Refining a nanobody against a methyltransferase domain

The target is a methyltransferase type 12 domain-containing protein from Alphaproteobacteria, and the binder is a nanobody. All structures and binding effects described here come from computer prediction, not from experiment.

Target sequence: MRHYEACLDRHGDSHRGVDWPNPQDAETRYAVMLDLLAGGPDDASLLDVGCGAGHLLEHIRRHDRRIAYTGLDISPAFVELCRRKFPEQRFLCLDLLADDGLDTTFDYVVMNGVFTERVGLADAEMWDFFTRLVERAFDRCRLGIAFNVMSKHVDWERADLFHVSYDRMAEFVGRRLSRHYRFRADYGLYEFTTYVFRAPNTA

Starting nanobody: QVQLQESGGGLVQAGGSLRLSCAASGNISGFFITGWYRQAPGKEREFVAGIILSGTVYADSVKGRFTISRDNAKNTVYLQMNSLKPEDTAVYYCAAGVKGLILDYWGQGTQVTVSS

Residues are numbered sequentially along each chain, without an antibody numbering scheme. In the starting design, the nanobody's CDR2 loop lays I52 against target L121 and F129, and L53 against target I74, D95, L97 and L133. Its CDR3 loop reaches target F78 with V98 and K99, and target E117, V119, M126 and F129 with L101. CDR1 touches target V114, V119 and F129, while framework Y37 and F47 cover the target loop from V119 to L121.

Each step makes one change to the nanobody and compares the result with the parent, the best design so far.

Step 1. G30S, in CDR1, is disfavored by the calculation. The glycine only grazes target I74, S75 and P76, whereas the serine rests against P76. That contact may be worth less than the backbone freedom glycine gives the loop, and the parent stays.

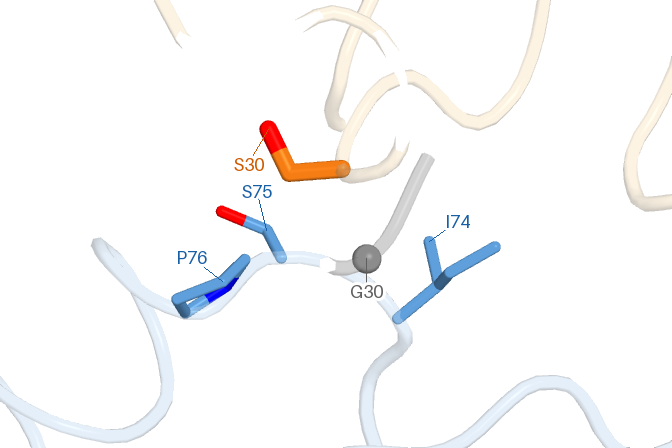
G30S near target I74, S75 and P76, with the old side chain in gray, the new one in orange and target residues in blue. These views use one predicted model apiece and draw its polar contacts as dashes; the discussion ignores those that don't recur across predictions.

Step 2. With K99L, in CDR3, predicted binding is much weaker. The lysine lies against target F78, but the leucine variant cannot be placed reliably on the target. A long, flexible chain with a charged tip may suit this aromatic neighbor better than a shorter, branched one.

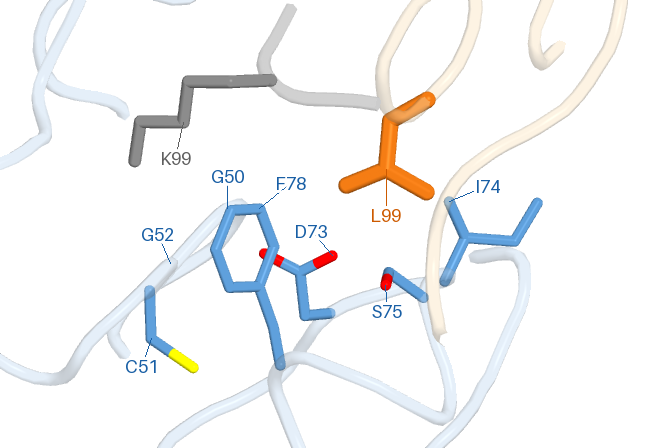
K99L laid onto the parent's pose, near target I74, S75 and F78.

Step 3. I102L, also in CDR3, is predicted to weaken binding sharply. The isoleucine rests on target R16; with leucine, the position of the whole nanobody becomes uncertain. The two residues differ only in where they branch, and the contact alone does not explain so large an effect.

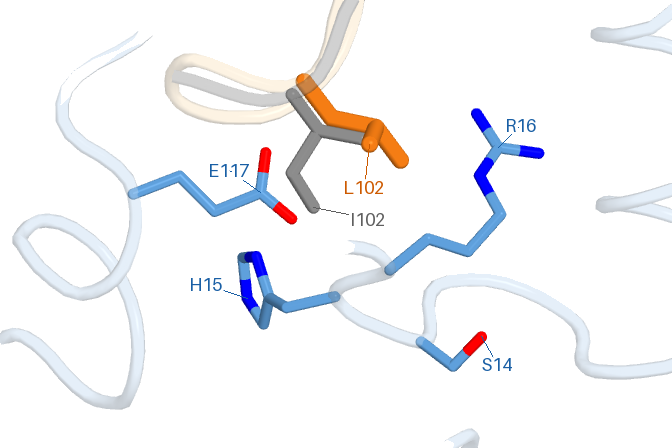
I102L beside target H15, R16 and E117.

Step 4. With G100Y, in CDR3, predicted affinity increases. The glycine has no lasting contact with the target. The tyrosine fits against target G50, G113 and V114 and hydrogen-bonds to the backbone of G50 and N112. Target glycines leave room for a ring and expose backbone to a hydroxyl group, which probably accounts for the gain. Although nanobody I33 and Y37 stop packing against target V119, this variant becomes the parent.

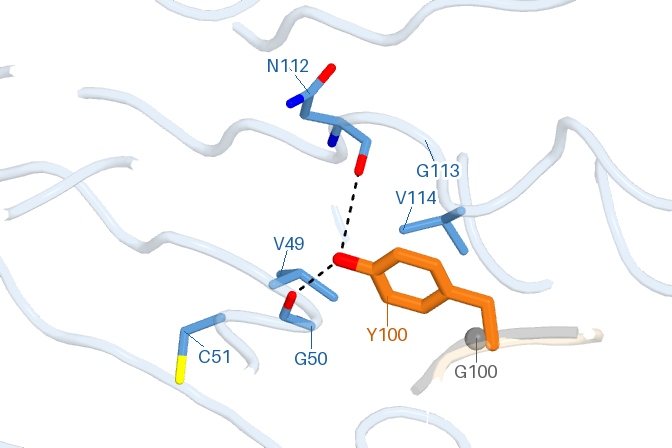
G100Y among target G50, N112, G113 and V114.

Step 5. K99R is strongly disfavored by the calculation. In the current parent the lysine touches target V18 and F78, while the arginine variant has no dependable binding pose. Since arginine keeps the positive charge and leucine also fares poorly, the site appears to need lysine's slender shape, with neither charge nor hydrophobicity enough alone.

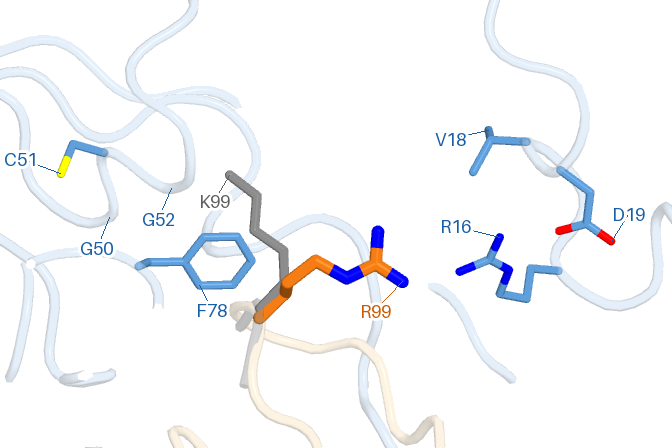
K99R near target R16, V18, D19 and F78.

Step 6. For L53Y, in CDR2, the predicted effect is strongly negative. The leucine sits among target I74, D95 and L97, and the model finds no convincing arrangement with tyrosine in its place. A long, rigid ring may be too much for this largely aliphatic recess.

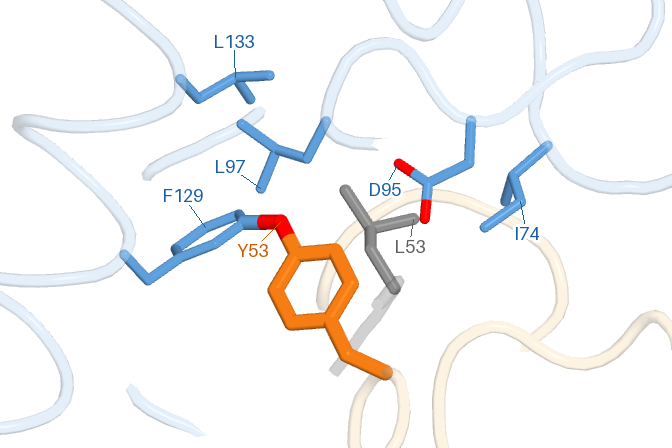
L53Y among target I74, D95, L97 and L133.

Step 7. D104L, at the end of CDR3, makes predicted binding far weaker. The aspartate makes no consistent target contact, yet replacing it leaves the complex poorly defined. The contacts offer no explanation, though the aspartate might help hold the loop in shape.

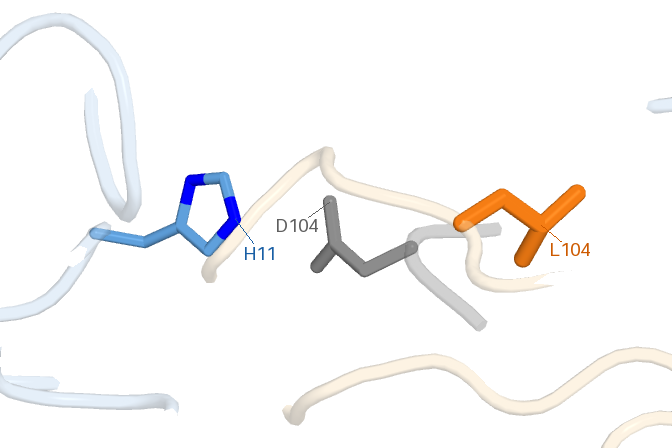
D104L laid onto the parent's pose, near target H11.

Step 8. With L53V, predicted affinity decreases steeply. Leucine's contacts with target I74, D95 and L97 give way to an uncertain pose. Valine is smaller and tyrosine larger, so the two results together suggest a recess that closely matches leucine.

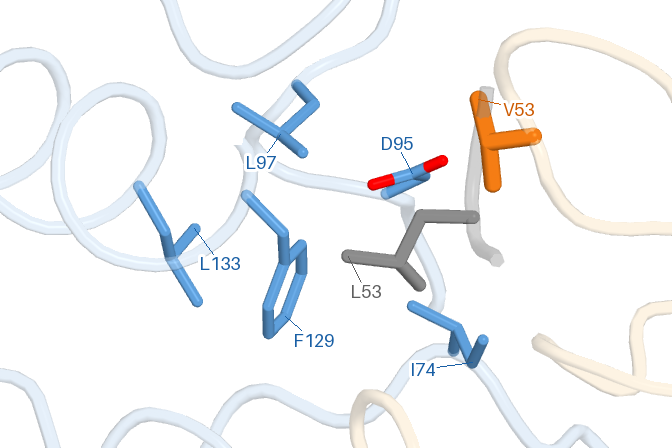
L53V among target I74, D95, L97 and L133.

Step 9. Y58Q, in CDR2, is predicted to weaken binding greatly. The tyrosine just brushes target E125, the glutamine makes no stable contact, and nanobody I33 regains its packing on target V119. These small shifts do not account for the loss; the ring may instead support the nanobody's own structure.

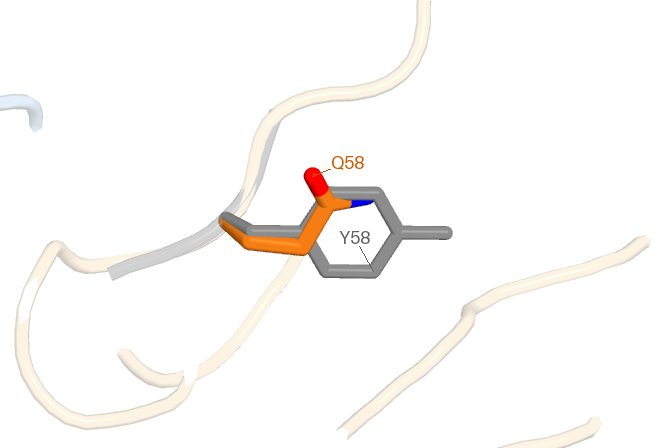
Y58Q, with no target residue close enough to be drawn.

Step 10. The predicted effect of Y100S is heavily negative. The tyrosine packs against target G50, G113 and V114 and bonds to the backbone of G50 and N112, whereas the serine variant gives no trustworthy pose. Serine keeps a hydroxyl but, like the original glycine, presumably cannot fill the space or reach those backbone groups.

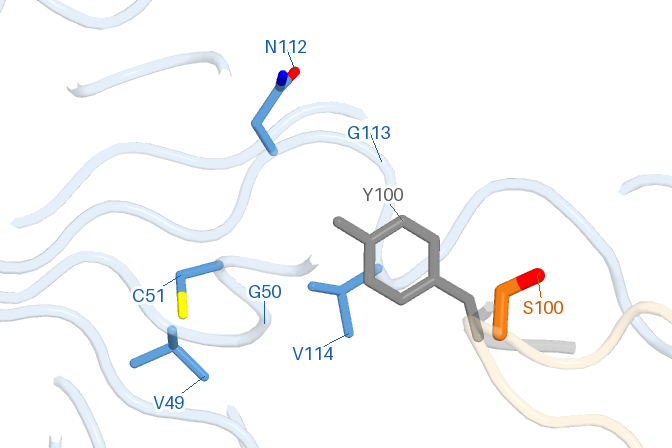
Y100S among target G50, N112, G113 and V114.

Step 11. S29Y, in CDR1, is strongly disfavored by the calculation. The serine makes only glancing contact with target I74, and with tyrosine the model cannot settle on a complex. The large ring may crowd the edge of the interface or distort the loop, so the parent is kept.

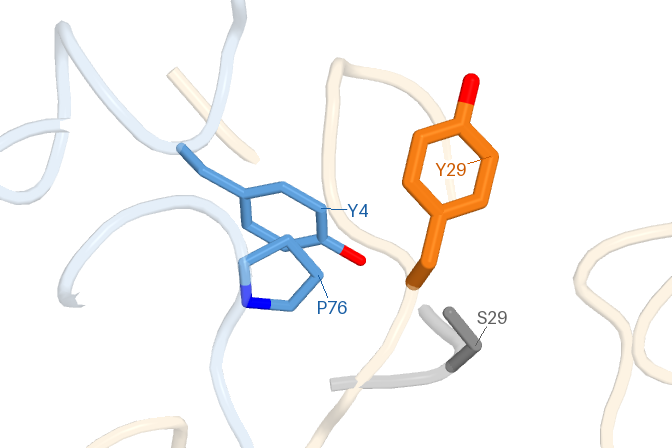
S29Y laid onto the parent's pose, near target Y4 and P76.

Step 12. After I52V, in CDR2, predicted binding is much weaker. The isoleucine spans target L121 and F129, but the valine variant has no reliable placement. Valine is just one carbon smaller, which suggests that this hydrophobic patch needs isoleucine's full reach.

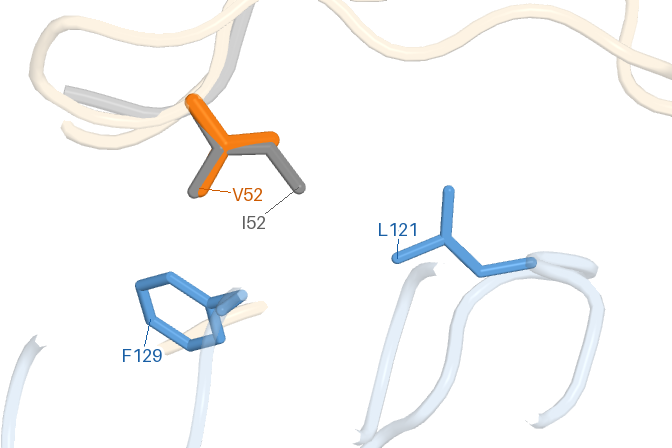
I52V laid onto the parent's pose, beside target L121 and F129.

Step 13. V57Y, in CDR2, is predicted to strengthen binding greatly. The valine touches target L121 and E125. The tyrosine extends along the target helix, lying on E125, D128 and F129 and hydrogen-bonding to R132. A ring with a polar tip seems well suited to this mixed aromatic and charged surface. Elsewhere, nanobody Y37 packs on target V119 again and nanobody S54 gains a hydrogen bond to the backbone of target A98. This is the new parent.

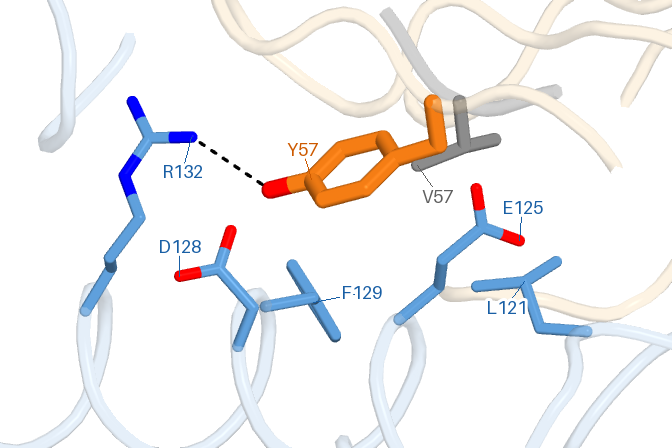
V57Y alongside target E125, D128, F129 and R132.

Step 14. L101V, in CDR3, brings a large decrease in predicted affinity. The leucine touches target E117, V119, M126 and F129; the valine keeps E117 and V119 but no longer reaches the two hydrophobic helix residues, a likely cause of the loss. Nanobody L53 picks up target F129, but nanobody V98 leaves target F78 and the new bond to target A98 disappears. Nanobody D60 also comes close to the like-charged target E125.

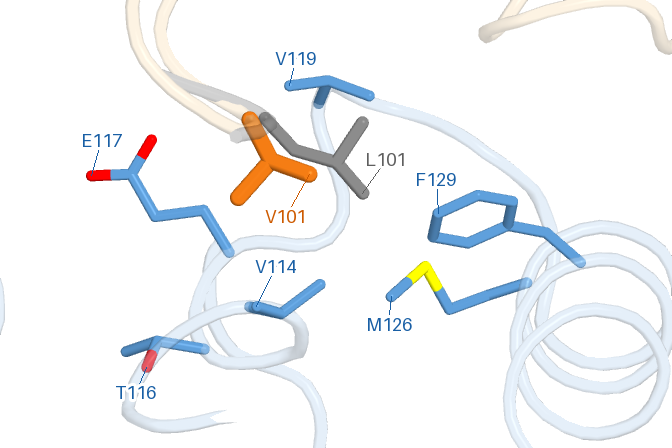
L101V among target E117, V119, M126 and F129.

Step 15. With L53I, the predicted effect is sharply negative. The leucine here contacts target I74, D95, L97 and L133, while the isoleucine variant cannot be positioned with confidence. Isoleucine matches leucine in size, so this result, with those for valine and tyrosine, points to a need for leucine's particular shape.

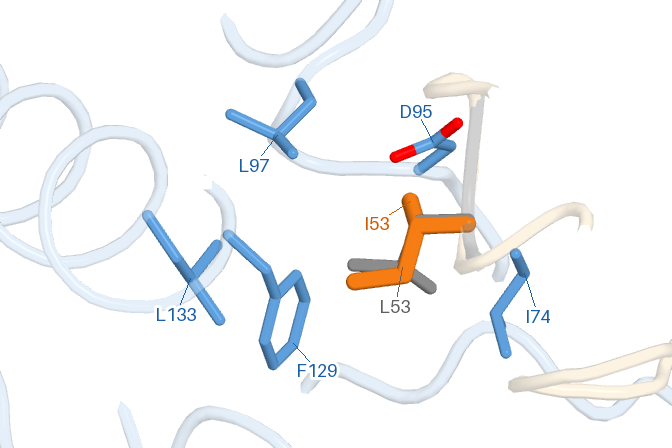
L53I among target I74, D95, L97 and L133.

Step 16. G55L, in CDR2, is favored by the calculation. The glycine hardly reaches target R132, whereas the leucine nestles against L97, F129 and R132, plausibly extending the hydrophobic contact that nanobody I52 and L53 already make. Nanobody Y57 trades its hydrogen bond with target R132 for bonds to D128 and the backbone of F129. The change is carried forward, even though nanobody D60 lies near the negative charge of target E125.

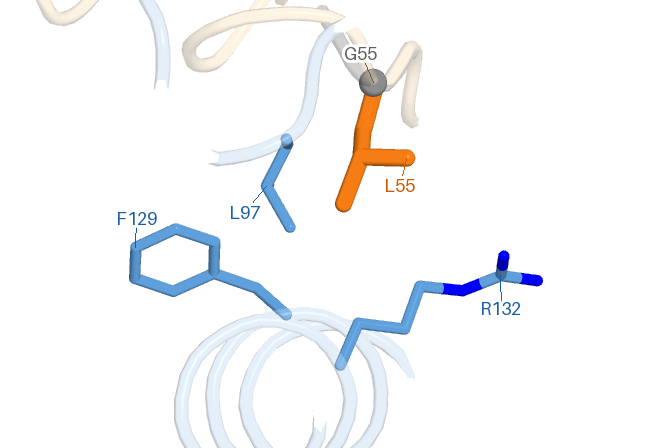
G55L beside target L97, F129 and R132.

Step 17. L101V, now on the parent carrying L55, gives weaker predicted binding. Of leucine's contacts with target E117, V119, M126 and F129, the valine retains only E117. The penalty is smaller than in step 14, but in both backgrounds valine seems too short to reach the target helix.

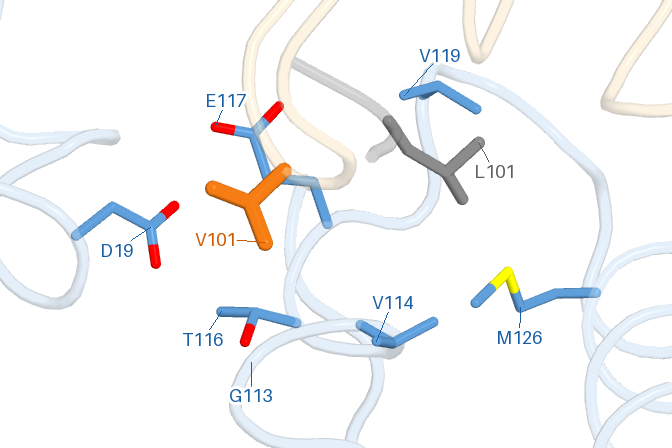
L101V near target V114, E117, V119 and M126.

Step 18. With L103F, in CDR3, predicted affinity decreases. Both side chains rest on target V119. With phenylalanine, however, nanobody Y37 loses its packing on that residue, while nanobody I102 gains contact with target E117. The larger ring may displace a useful neighbor without finding a new partner of its own, and the parent stays.

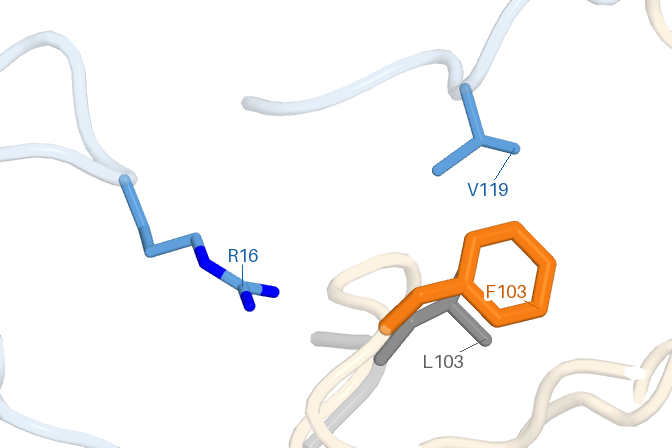
L103F near target R16 and V119.

The best design is the one from step 16. It carries G100Y, V57Y and G55L, its modelled interface is confident, and its predicted binding is much stronger than that of the starting nanobody.

Final nanobody: QVQLQESGGGLVQAGGSLRLSCAASGNISGFFITGWYRQAPGKEREFVAGIILSLTYYADSVKGRFTISRDNAKNTVYLQMNSLKPEDTAVYYCAAGVKYLILDYWGQGTQVTVSS

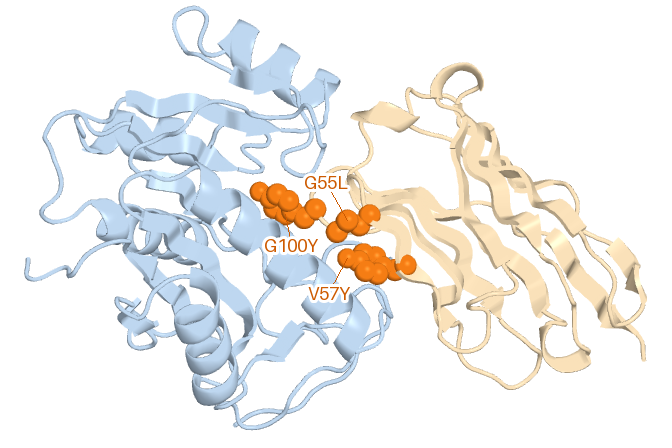
The final complex, with the target in pale blue, the nanobody in pale orange and the side chains that differ from the start as orange spheres.

Against this target, the predictions favor close hydrophobic packing around its F129. On the nanobody, that means isoleucine at 52, leucine at 55 and leucine at 101, with leucine at 53 fitting among target I74, L97 and L133. They also favor two tyrosines that combine packing with hydrogen bonds: nanobody Y57 along the target helix from E125 to R132, and nanobody Y100 against the target loops around G50 and G113. Nanobody Y37, F47 and L103 cover the target loop from V119 to L121, with leucine preferred to phenylalanine at 103.

The predicted gains all come from enlarging a small side chain where there appears to be room to fill. The predictions argue against shortening or reshaping the aliphatic residues already in contact, including I102, and against swapping K99 for leucine or arginine. They also favor leaving nanobody S29, G30, Y58 and D104 as they are: a residue that makes little contact with the target is not necessarily free to change.